The binder covers a surface of the N-terminal MTTase domain of Thermoanaerobacter RimO, the ribosomal protein uS12 methylthiotransferase, where a strand and its adjoining loops lie between helices rich in lysine and glutamate.

Target sequence: KNVGIISLGCHKNTIDSEKMLAILKEKGYNIVNDENKADILIINTCGFIEDAKRESIECIIEMGKLKKHRLKYLIATGCLSERYNKELLKELPELDAVIGTGDFHKIAEVIEKIEK

The binder is a nanobody, numbered sequentially along its chain, and it starts as: EVQLVESGGGLVQAGGSLRLFCAASGFTVSSFSVAWLRQAPGKRREWVADITSEDWTQYADSVKDRFTISRDNAKNTVSLQMNSLKPEDTAIYFCARTLLFFYDKKGNRISEYDYWGQGTQVTVSS

Predicted structure:
């Protein structure tokens, strides 16, 4: 399965995304950097300020359009996801799961549970 | 060896308050997500609240605005302040170290815990 990550906002999110990619590669996922080729796409969100919140929401909506083609699962993690959690799912039906930032090291287990 | 020990439970009248404590050993509470769960008689264990390593807090809808979870890093404890208690809050309360949580598409909270305390009984009389 092809997995991609989009990191939004800050340097910390980029570092966390690289850790998630390393974990996923170790578990046998194929890492892609082209969202059009992803079966699973993770958006590592930021939401501390209104501009970052808007950017994260717009990214989720735009990437959700890929579910008409190859993309099977769209997952949000990061600050916006932790702060708004299931309210985000209610407002953005494009999402399949929302994960808190403290659990990014468990991303492979989350993906396995979502695919059930 | 990781251990979690709950205390502070007891009998309290409806409308009252109680503070529960979870003493941790074998790990640092500032480095993990720690949750409170409860199990009422005849019911499944349900998630109540958690606090992440980043100090984000979340609460079940049934306890939101009445319960407050907090962490004391110096004492390596997590506590649950319970206000405006109702008879339906009667349960055994457990603290647990969170291994994983997320919300699925239907809004269900999916959680796994690797260590549990033995629980402390809270009884709220009418």
């Amino acid at each position: 399965k092809n997995v991609g990550i989009i990191s939004l906002g800050c340097h910390k999110n980029t570092i966390d995304s690289e850790k998630m990619l390393a974990i996923l590669k170790e578990k046998g996922y194929n890492i892609v950097n082209d969202e059009n080729k992803a079966d699973i796409l993770i958006i590592n969100t930021c939401g501390f300020i209104e501009d970052a919140k808007r950017e994260s929401i717009e990214c989720i909506i735009e990437m959700g359009k890929l579910k008409k083609h190859r993309l099977k699962y769209l997952i949000a993690t990061g600050c916006l996801s932790e702060r708004y959690n299931k309210e985000l799912l209610k407002e953005l039906p494009e999402l399949d799961a929302v994960i808190g930032t403290g659990d990014f090291h468990k991303i492979a287990e989350v993906i396995e549970k979502i695919e059930k | 060896e990781v251990q979690l020990v709950e205390s502070g439970g007891g009998l309290v009248q409806a409308g009252g308050s109680l503070r529960l404590f979870c003493a941790a050993s074998g790990f640092t509470v500032s480095s993990f997500s720690v949750a409170w769960l409860r199990q009422a008689p005849g019911k499944r264990r349900e998630w109540v609240a958690d606090i992440t390593s980043e100090d984000w807090t979340q609460y079940a809808d049934s306890v939101k605005d009445r319960f407050t979870i907090s962490r004391d890093n110096a004492k390596n404890t997590v506590s649950l302040q319970m206000n405006s208690l109702k008879p339906e809050d009667t349960a055994i309360y457990f603290c647990a170290r969170t291994l994983l949580f997320f919300y699925d598409k239907k809004g269900n909270r999916i959680s796994e815990y690797d260590y549990w305390g033995q629980g402390t009984q809270v009884t709220v009389s009418s």

All structures and effects on binding come from a computational model, not from measurement. Each variant is made from the best design so far and compared with it.

Problem. How does the design fare with L100K, in the binder's CDR3?

Solution. It ranks worse. The leucine rests against target K106 and V110, while the lysine variant cannot be placed reliably. A positive charge is probably a poor substitute for a nonpolar side chain beside a target lysine.

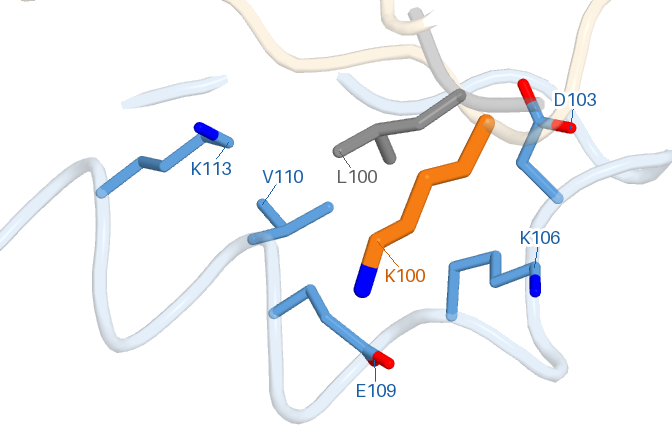
L100K laid onto the earlier pose near target K106, V110 and K113, with the old side chain gray, the new one orange and target residues blue. The close-ups each come from a single predicted structure, whose polar contacts are dashed; the text counts only contacts that most of the models share.

Problem. What does Q58D do in CDR2?

Solution. Predicted binding is essentially unchanged, and glutamine stays. The aspartate trades packing and a hydrogen bond with target N85 for a salt bridge with target K86, while binder T52 loses its hydrogen bond to target E82. These changes may cancel.

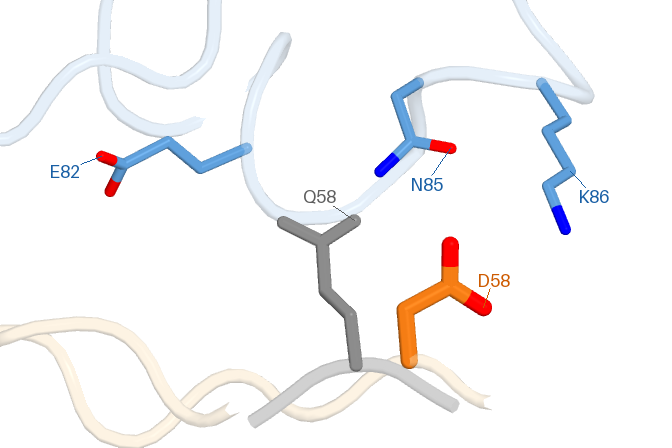
Q58D with target E82, N85 and K86.

Problem. What follows from Y103V, which puts a branched side chain in CDR3?

Solution. The variant is predicted to bind more weakly. The tyrosine lies against target N85 and K86, and its backbone hydrogen-bonds to that of target V98. Valine may be too short to fill this space, though the model gives no dependable arrangement for it.

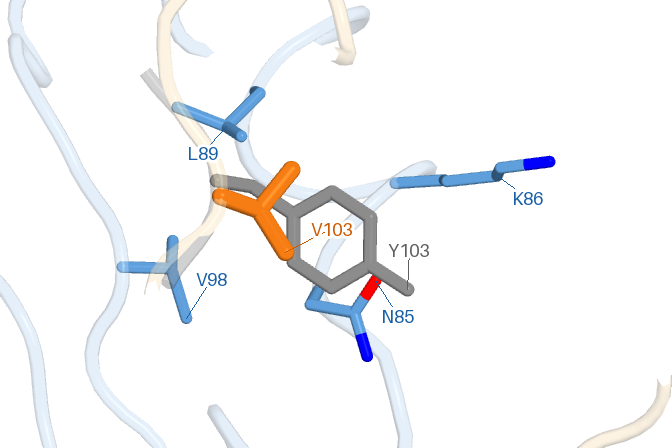
Y103V with target N85, K86, L89 and V98.

Problem. Does the CDR3 substitution I110L matter?

Solution. It ranks about the same and is not kept. Leucine settles against target K113, which isoleucine only grazes, and binder E54 and W56 gain contacts around target R83. Perhaps offsetting this, the salt bridges to target K86 and K113 disappear, as does binder T52's hydrogen bond to target E82.

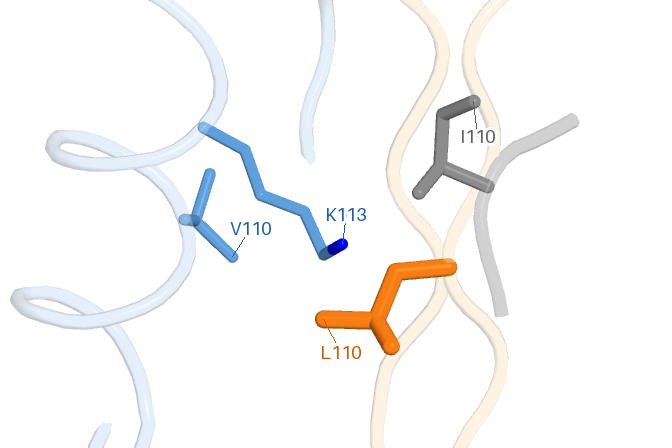
I110L with target V110 and K113.

Problem. How does F102R, in CDR3, affect the design?

Solution. It is expected to reduce affinity. The phenylalanine sits among target I99, V110, K113 and I114, a largely hydrophobic patch. Arginine's placement is uncertain, but its charge seems ill suited to nonpolar side chains and a lysine.

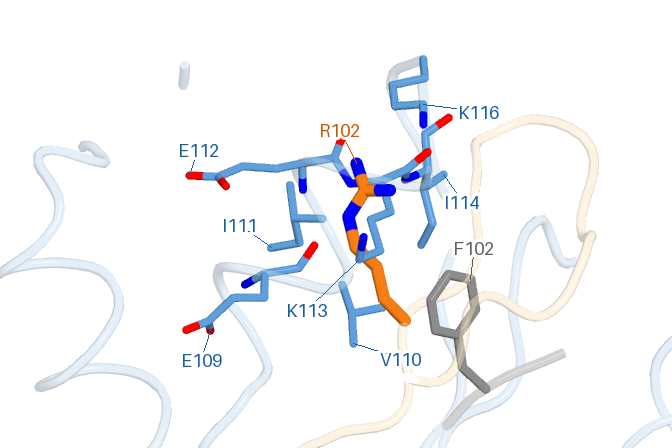
F102R superimposed on the earlier pose, with target V110, K113 and I114.

Problem. What happens when D104S removes a charge from CDR3?

Solution. Predicted binding is reduced. The aspartate only brushes target L89, D96 and A97, and the serine variant has no trustworthy modelled position, so the contacts do not explain the result.

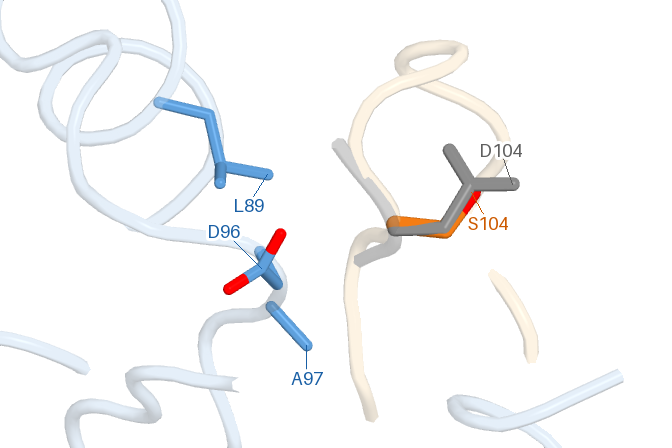
D104S with target L89, D96 and A97.

Problem. Y103S keeps a hydroxyl but removes the ring. How does it rank?

Solution. It ranks worse. The model cannot settle where this variant sits. As with valine, a plausible cause is that serine lacks the tyrosine's reach across target N85 and K86.

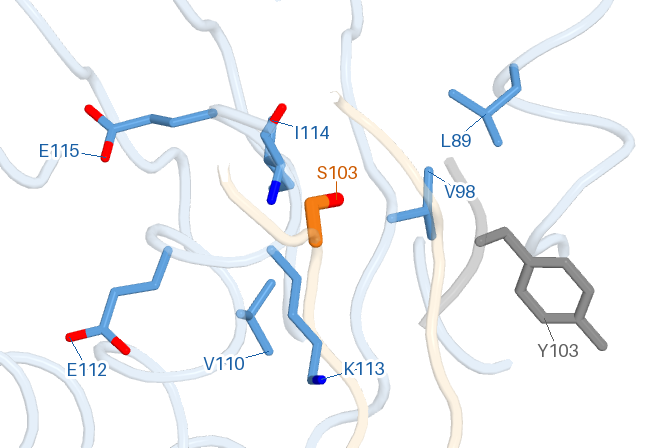
Y103S overlaid on the earlier pose, with target L89, V98 and I114.

Problem. What comes of adding a side chain to CDR3 with G107Q?

Solution. Predicted binding is greatly improved, and this becomes the best design so far. Glycine scarcely reaches target K86 and L89, whereas glutamine lies against target K86 and K90. Its long, neutral side chain probably covers the lysines without repelling them. Binder F102 also gains contact with target A97, although binder D61 loses its salt bridge to target K86.

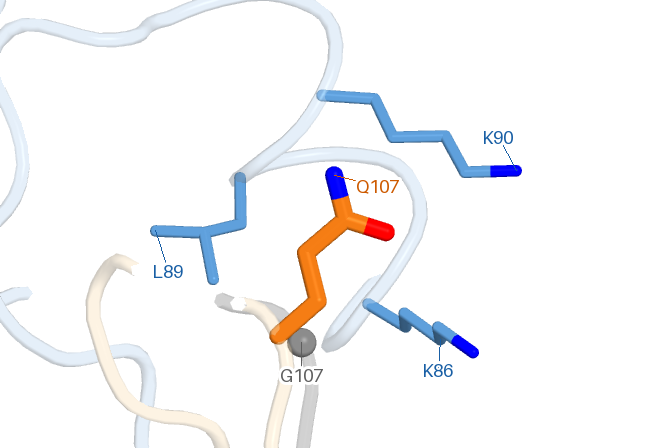
G107Q with target K86, L89 and K90.

Problem. With binder Q107 in place, what does L100Y do?

Solution. It is expected to enhance affinity and is carried forward. Tyrosine keeps the leucine's contacts with target K106 and V110 and adds packing and a hydrogen bond with target K113, while binder F102 leaves target A97. A ring with a polar tip appears to suit this nonpolar patch edged with charges.

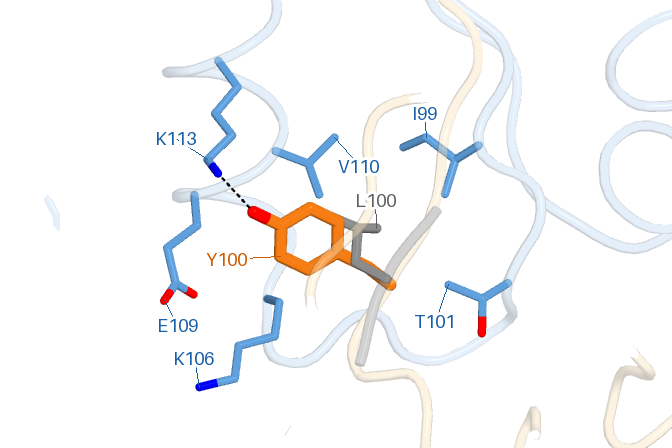
L100Y with target K106, E109, V110 and K113.

Problem. How does an acidic side chain, introduced by Y103D, perform?

Solution. The variant ranks far worse. Aspartate might seem a partner for target K86, but no reliable complex emerges to support that pairing. Losing the ring that covers target N85 and K86 probably outweighs any attraction.

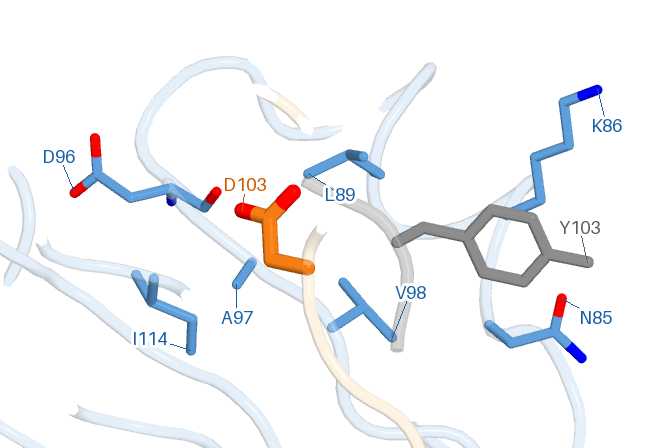
Y103D laid onto the earlier pose, with target N85, K86, D96 and V98.

Problem. What about Y103T at the same position?

Solution. It is predicted to bind much more weakly. Threonine keeps the backbone bond to target V98, hydrogen-bonds to target N85 and touches target L89, but no longer packs against N85 and K86. Binder W56, Y100 and F101 also lose packing with target E82, K113 and T101, respectively, suggesting that the tyrosine helps seat the wider interface.

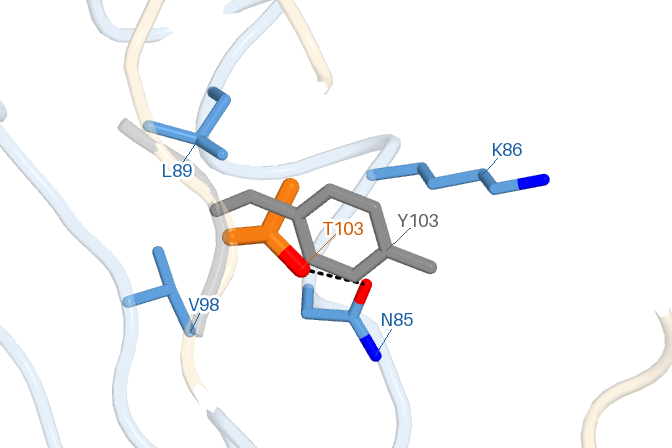
Y103T with target N85, K86, L89 and V98.

Problem. What is the effect of removing a CDR2 side chain with E54G?

Solution. The variant ranks better and becomes the best design so far. The glutamate presses against target E82, another acid, whereas glycine hydrogen-bonds to it through the backbone. Relief of charge repulsion may contribute. Elsewhere, binder L99 gains a backbone bond with target D103, and binder Y100 shifts its packing from target K113 to E109, hydrogen-bonding to both.

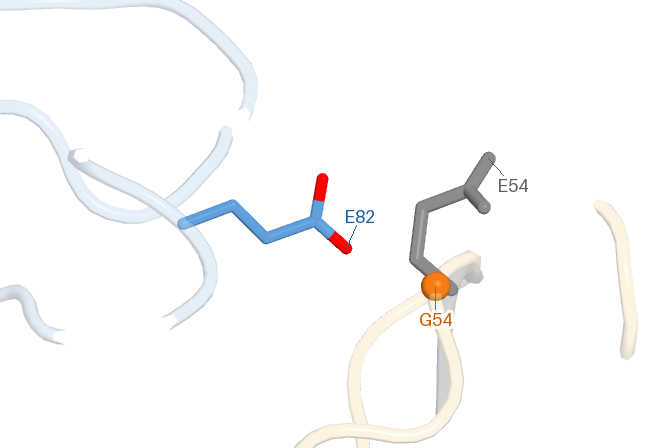
E54G with target E82.

Problem. How does Y100T compare with the best design so far?

Solution. Predicted binding is reduced. Threonine still touches target K106 and finds a hydrogen bond to target T101, but gives up the tyrosine's contacts with target E109, V110 and K113. Backbone bonds from binder L99 and F101 to target D103 and T101 also vanish. Threonine seems too short to span this site.

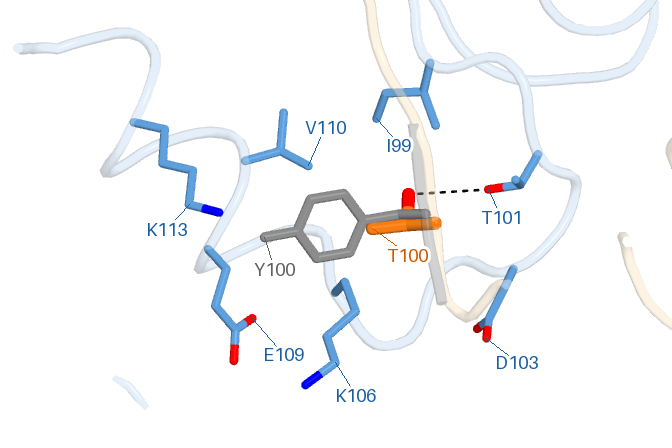
Y100T with target T101, K106, E109, V110 and K113.

Problem. F101L exchanges one hydrophobic CDR3 residue for another. What is the result?

Solution. It is expected to reduce affinity. Phenylalanine contacts target N85, G100 and T101, with backbone bonds to the last two. Leucine loses the N85 contact and the T101 bond. Despite some new packing by binder Y100 and Q107, binder G54, Q58 and L99 lose interactions, so the ring may help align both loops.

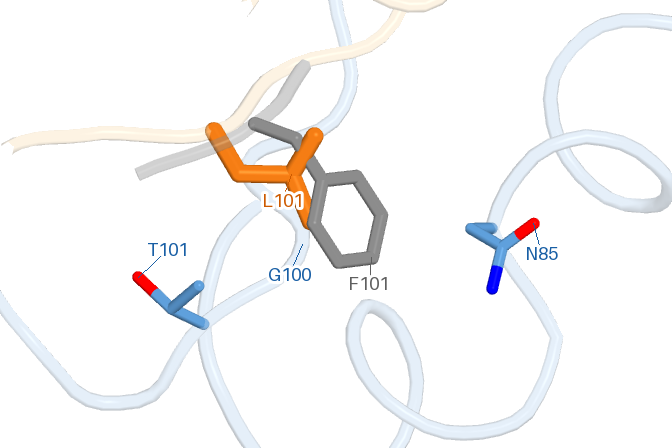
F101L with target N85, G100 and T101.

Problem. What does Q58T change in CDR2?

Solution. Predicted binding is about the same, so glutamine remains. Threonine only skims target N85, where glutamine packs. Binder F101 also leaves N85, and binder Y100 trades its contacts with target E109 for packing against K113. Together with Q58D, this suggests a tolerant position.

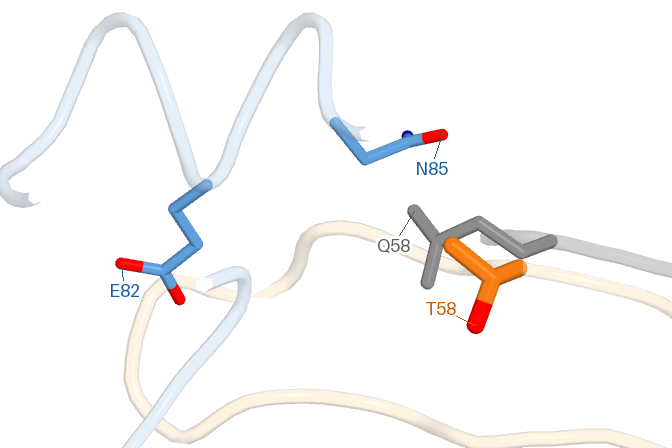
Q58T with target E82 and N85.

The best design overall carries E54G/L100Y/G107Q, ranks far better than the start and has a confidently predicted interface: EVQLVESGGGLVQAGGSLRLFCAASGFTVSSFSVAWLRQAPGKRREWVADITSGDWTQYADSVKDRFTISRDNAKNTVSLQMNSLKPEDTAIYFCARTLYFFYDKKQNRISEYDYWGQGTQVTVSS

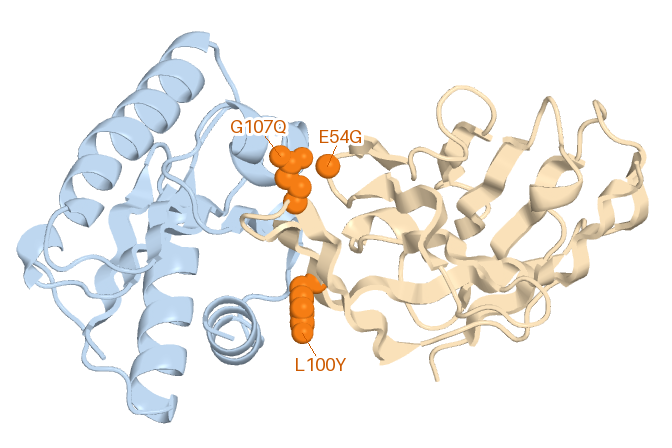
The final complex, with the target pale blue, the binder pale orange and the side chains that differ from the start as orange spheres.

Against this target, the predictions favor an aromatic stretch of CDR3 whose backbone hydrogen-bonds along the target strand at V98, G100 and T101. Binder Y100 supplies a ring and hydroxyl that reach target E109 and K113, binder F101 covers target N85, G100 and T101, and binder F102 occupies the hydrophobic patch of target I99, V110 and I114. Binder Y103, against target N85 and K86, outranks every smaller replacement tried.

Around this core, the predictions favor glutamine at binder position 107, against target K86 and K90, and glycine over glutamate at position 54, beside target E82. They also prefer aspartate to serine at 104, for unclear reasons, while binder positions 58 and 110 tolerate the substitutions tried. They argue against shrinking the rings at binder positions 100, 101 and 103, and against placing a positive charge at 100 or 102, where the target already presents lysines.